Q: The target is ArsD, the bacterial arsenite efflux transporter metallochaperone: MKTIEIFDPSLCCSTGVCGPSVDTDLMRIASSLDKLKKQGAIILRHNLNTEPQAYIDHPLVNEQLTKFGVDILPITVVDGEIVLTKKYPTDAQLENWTGLTI

The starting minibinder is: SNDREAKREAERILRDNRRFVDEVWRRIRSGDYDRRELRREIRRYIEELEREYEHREDREIKEVVRIVKLILRYLLRQVA

Modelled complex:
């Protein structure tokens, strides 16, 4: 089973309901990741506001931020490789990487 | 050493940024803010960081200043 890391932009919260408006894609991804975690998937999620050191310490992520700025976020890393930028993964992509069903 | 001092300073920059960002989000969540004033506060913070650290050559300082500026510019767009 692969390890998934998602490097979020500067979010108020990961669920998408703490700001002035509701972000349905954030709600979807939070729900999907929770369902996969409950099935034993290894998923780490980072927030630029609270974990800036994680972005600095990840050579590939740091390189992307240096070259492209925050518009490159979110970034998805699967087993140490960047597989997606600027978008959150779809449920189909998550299912493919984990071998699990959402 | 100068290396230890730079690392401590970088840690302070991150802590100060985290406190500022948390306060901005608290205001946004509560709706208790004036948009123009809050944007001005964020811009002033960026300008102060640039003025204070732009000339620093310490790798740790450069890396953390770069990333906190990215955070603050993103935050500024959220208050747009």

A: Every structure and effect described here is a prediction, and none comes from a binding measurement.

Q: What does Y74Q, in the binder's third helix, do?

A: It is expected to help. The tyrosine lies against target P9, S10 and V70. Glutamine gives up P9, keeps the other two and hydrogen bonds to the S10 backbone, while binder D22 gains a hydrogen bond to target N49. A flexible amide may suit this loop's polar backbone better than a bulky ring. This mutant becomes the incumbent, the design on which further substitutions are made.

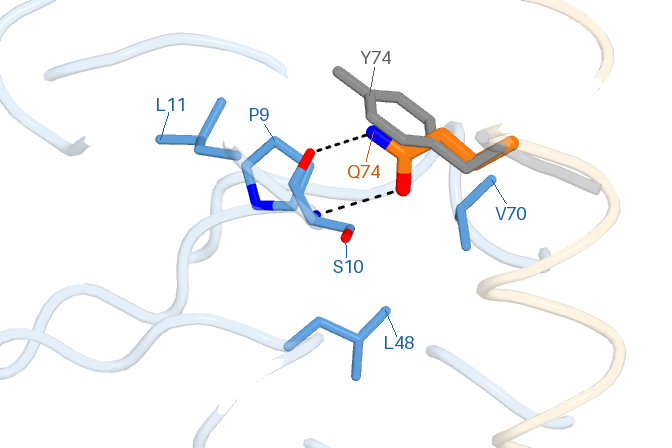
Y74Q, with the old side chain gray, the new one orange, and target P9, S10, L11, L48 and V70 blue. Dashes in these pictures mark polar contacts in a single prediction; the text goes by what most predictions agree on, which may be fewer bonds.

Q: And E63W, in the same helix?

A: Predicted affinity is far lower. The glutamate rests against target I56, but with tryptophan the binder has no reliable placement. Since this substitution comes alone, the large indole is probably a poor fit here, even beside a hydrophobic residue.

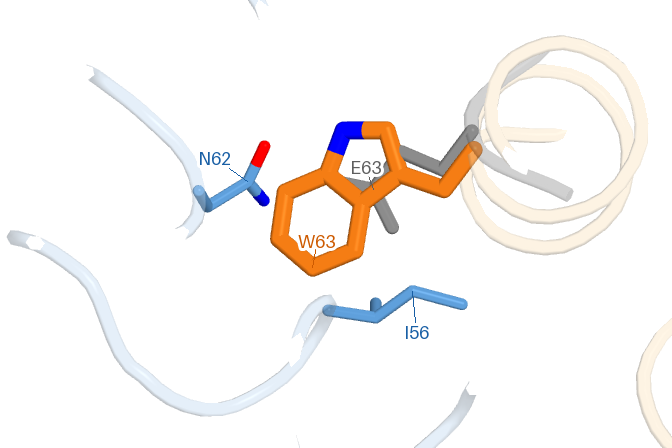
E63W beside target I56 and N62.

Q: What about D22N/I71W/Q74R?

A: It is expected to hurt badly. In the incumbent, binder D22 and Q74 hydrogen bond to target N49 and S10, and binder I71 meets target L48. The mutant yields no trustworthy complex. Crowding by two larger side chains is plausible, but no single substitution can be blamed.

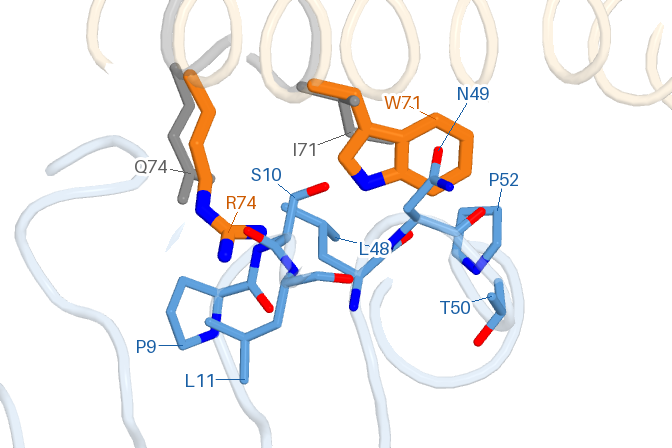
Q74R and I71W laid onto the incumbent's pose, near target S10, L48 and N49.

Q: How does V21K/Q74A/R77T fare?

A: It is predicted to diminish binding greatly, and no dependable binding mode emerges. Lysine puts a charge where binder V21 touches target N49, alanine cannot make the side-chain hydrogen bond to target S10, and threonine cannot replace the salt bridge from binder R77 to target D71. Any of these could matter.

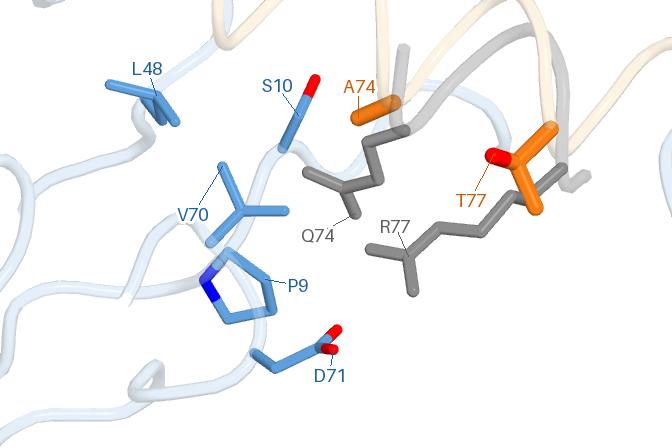
Q74A and R77T with target S10, V70 and D71.

Q: And V21L/W25I/E63W?

A: Predicted affinity is again much lower. The original residues touch target N49, C12 and I56, respectively, while the mutant's placement is uncertain. E63W does similar damage alone, so this says little about the two first-helix substitutions.

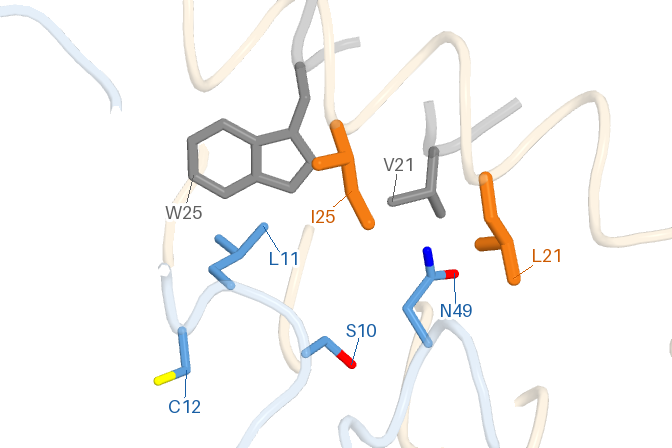
W25I and V21L near target S10, L11, C12 and N49.

Q: What happens with E50Q/R77E/Q78E?

A: It is expected to hurt. Binder position 77 loses its salt bridge to target D71, and position 78 its faint contact with target S10. Position 50, in the second helix, has no stable contact either way. Placing acids near an aspartate is a likely cost, though that effect is not isolated.

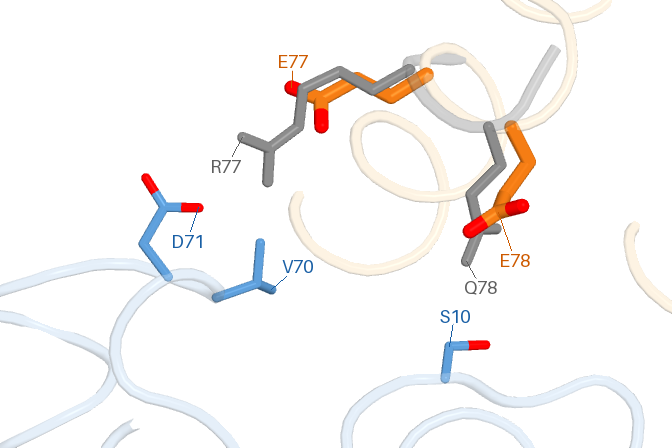
R77E and Q78E beside target S10, V70 and D71.

Q: What does V21H/E63L/R77N give?

A: Predicted affinity is far lower. The replaced residues engage target N49, I56 and D71, and the mutant cannot be placed with confidence. Asparagine lacks the charge for a salt bridge, and histidine may fit poorly in valine's space, but both explanations are inferences.

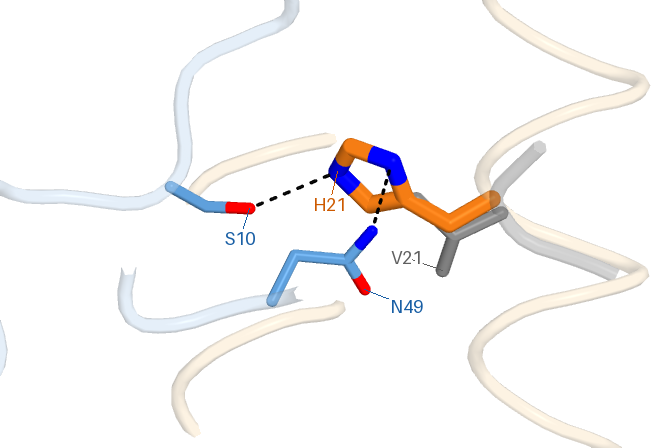
V21H with target S10 and N49.

Q: How about K7R/R18E/I28M, all in the first helix?

A: It is predicted to boost binding, and all three substitutions enter the incumbent. Binder position 18 touches target T50 before and after, position 7 has no lasting contact, and position 28 stops grazing target P20. The visible gain is at binder W25, which now meets target S10, L11 and N49 as well as C12. The helix may settle better against these loops, though which substitution allows that is unclear.

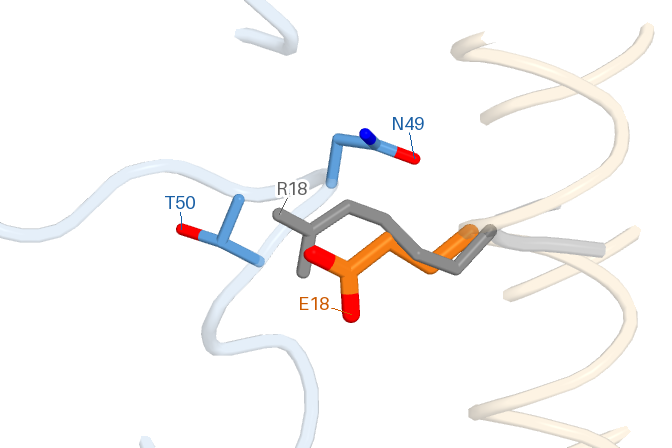
R18E next to target N49 and T50.

Q: And N2A/R4Q/W25F?

A: Predicted affinity is lower. Binder positions 2 and 4 do not engage the target in either form. Phenylalanine at 25 retains target L11 and C12 but loses S10 and N49, suggesting that the smaller ring cannot span both loops as the indole does.

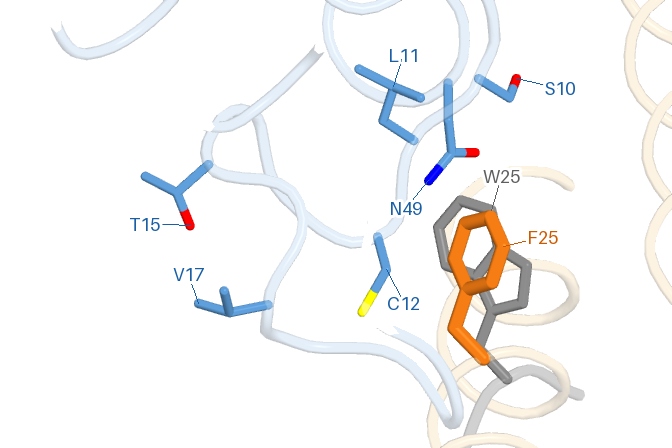
W25F among target S10, L11, C12 and N49.

Q: What follows from V64Y/L70F/Q78S, in the third helix?

A: It is expected to hurt severely. Where valine only skims target Q53 and I56, tyrosine hydrogen bonds to the first and rests on the second. Phenylalanine adds target G69 to leucine's contact with L65. However, binder position 78 leaves target S10, and binder W25 loses target N49. The larger rings may shift the binder, gaining local contacts at the expense of overall fit.

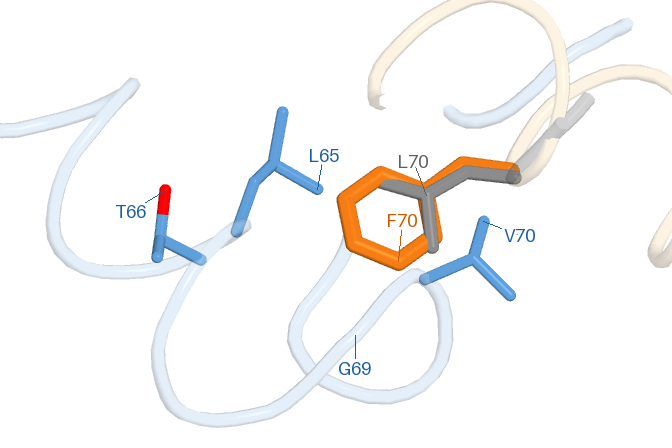
L70F with target L65, T66, G69 and V70.

Q: What does W25E do by itself?

A: It is predicted to diminish binding. Glutamate hydrogen bonds to target N49, but the indole's broad packing disappears, as does the bond from binder D22 to N49. Binder I67 picks up target Y55. The new contacts apparently cannot replace a large surface laid across the loops.

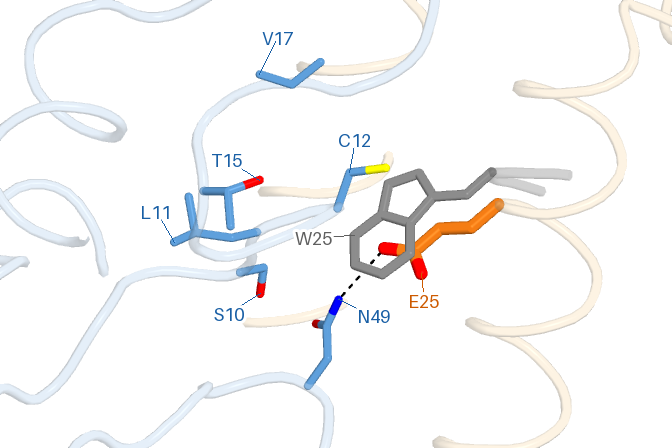
W25E near target S10, L11, C12 and N49.

Q: And E18R/D22T/Q78E?

A: Predicted affinity is much lower. The restored arginine still touches target T50, but threonine merely brushes target N49, where aspartate makes a hydrogen bond. Binder W25 also loses N49, and position 78 slips away from target S10. Weakened contacts around N49 are a plausible cause, although the three effects cannot be separated.

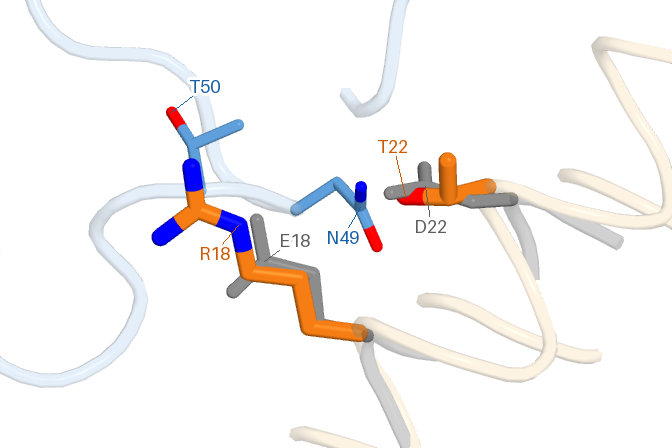
E18R and D22T beside target N49 and T50.

Q: How does E18K/E63K/R66L compare?

A: It is expected to hurt. The lysines preserve the glutamates' contacts with target T50 and I56, and leucine sits more fully against target T66 than arginine does. The contacts do not explain the loss, though the two charge reversals might.

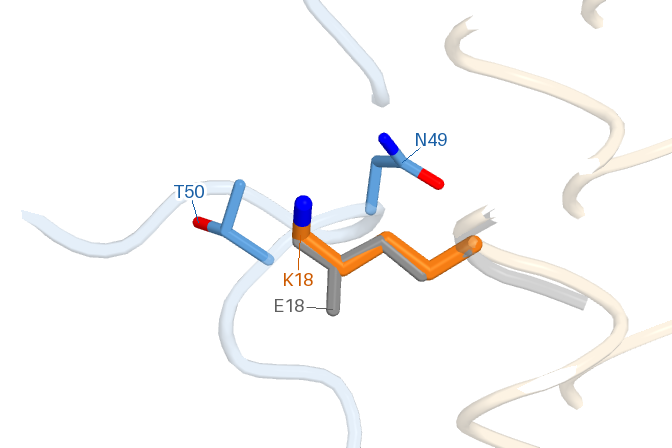
E18K with target N49 and T50.

Q: What about R29N/V64T/L70F?

A: It is predicted to diminish binding sharply. Binder position 29, previously free, reaches target G19, while position 64 loses its light touch on target Q53 and still grazes I56. Phenylalanine meets target G69 and V70 in addition to L65. Both mutants containing L70F fare very poorly, which casts suspicion on the ring without isolating it.

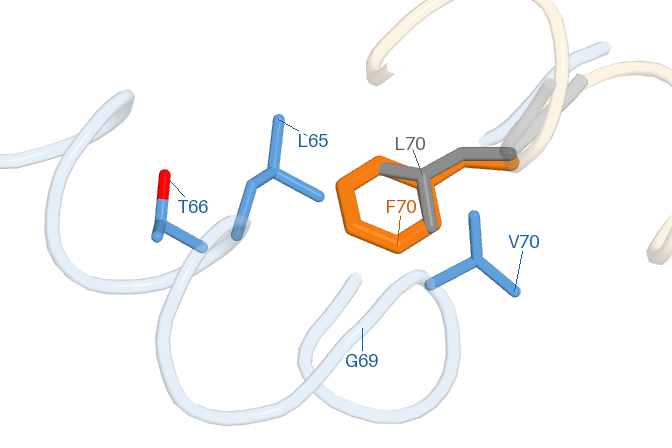
L70F alongside target L65, T66, G69 and V70.

Q: And L14H/E47R/V64M, one in each helix?

A: Predicted affinity is higher, making this the incumbent. Histidine keeps leucine's contact with target P52 and adds packing against T50 and a hydrogen bond to its backbone. Methionine settles onto target P52 and I56, where valine hardly reaches the surface. Binder position 47 has no stable contact before or after. A hydrogen-bonding ring and a flexible hydrophobic chain plausibly suit this patch, but neither earns the credit alone.

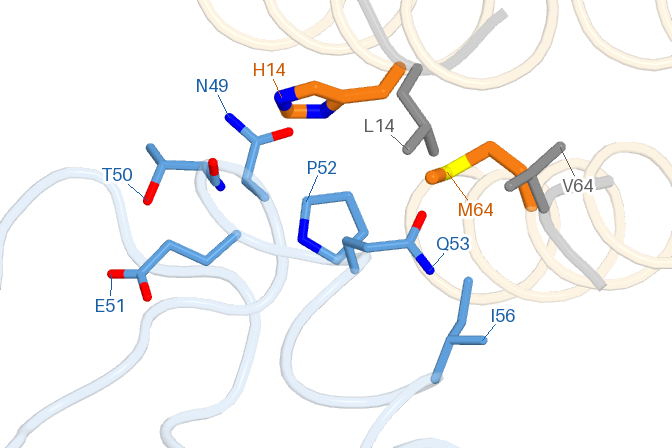
L14H and V64M around target T50, P52, Q53 and I56.

Q: What is the effect of D16E/I67V/L72D?

A: It is expected to hurt greatly, and the mutant has no convincing bound arrangement. Valine shortens binder I67, which lies against target P52 and I56. Binder D16 and L72 make no regular target contact, but aspartate in place of leucine could destabilize the third helix, so the cause may lie in the binder's own fold.

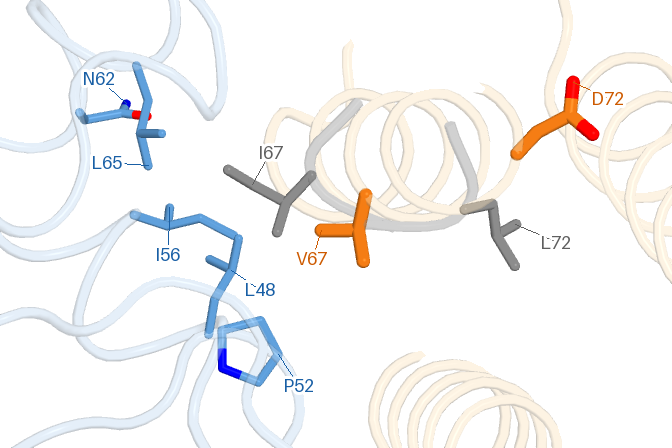
I67V and L72D laid onto the incumbent's pose, near target L48, P52 and I56.

Q: How does R29E/E63R/R77E turn out?

A: Predicted affinity is lower. Binder position 29 loses its slight contacts with target C12 and C18, arginine at 63 still meets target I56, and the salt bridge to target D71 vanishes. Every mutant replacing binder R77 falls behind, which suggests that the bridge matters, though each carries other substitutions.

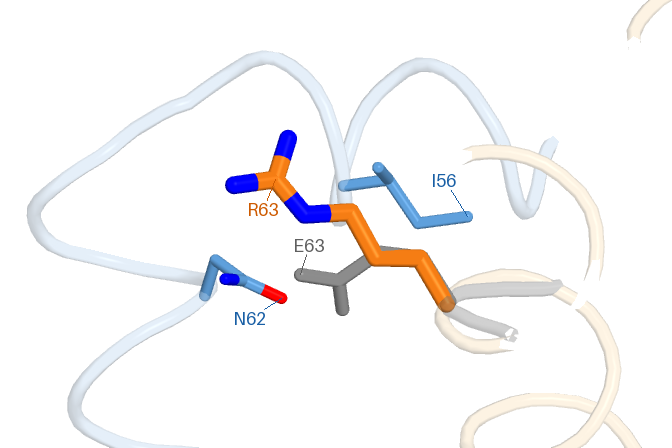
E63R near target I56 and N62.

Q: Which design comes out best overall?

A: The incumbent carrying K7R/L14H/R18E/I28M/E47R/V64M/Y74Q, whose predicted affinity is far higher than the starting design's and whose interface is modelled with confidence: SNDREARREAERIHRDNERFVDEVWRRMRSGDYDRRELRREIRRYIRELEREYEHREDREIKEMVRIVKLILRQLLRQVA

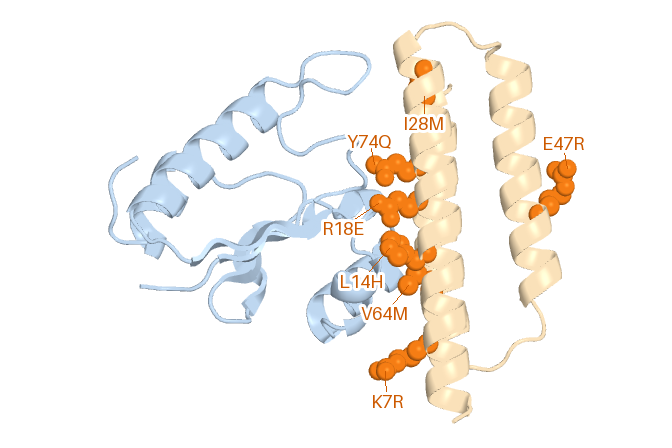
The final complex, with the target pale blue, the binder pale orange and side chains that differ from the start as orange spheres.

Q: What does this target want from a binder?

A: On the binder's first helix, the predictions favor a broad aromatic, W25, across target S10, L11, C12 and N49. Beside it, compact V21 and hydrogen-bonding D22 meet target N49, while E18 touches target T50 and H14 bonds to that residue's backbone.

On the third helix, they favor aliphatic side chains, with M64 and I67 on target P52 and I56, and I71 on target L48. Polar residues flank these: binder E63 lies on target I56, binder R66 hydrogen bonds to target N62 and T66, and binder R77 pairs with target D71. Glutamine is preferred to tyrosine at binder position 74, although in the final design it retains only its packing on target V70.

The predictions argue most directly against tryptophan at binder position 63 and glutamate at 25. Less certainly, because the substitutions come in groups, they disfavor a smaller ring at 25, bulky aromatics at 64, 70 or 71, and the loss of D22 or R77.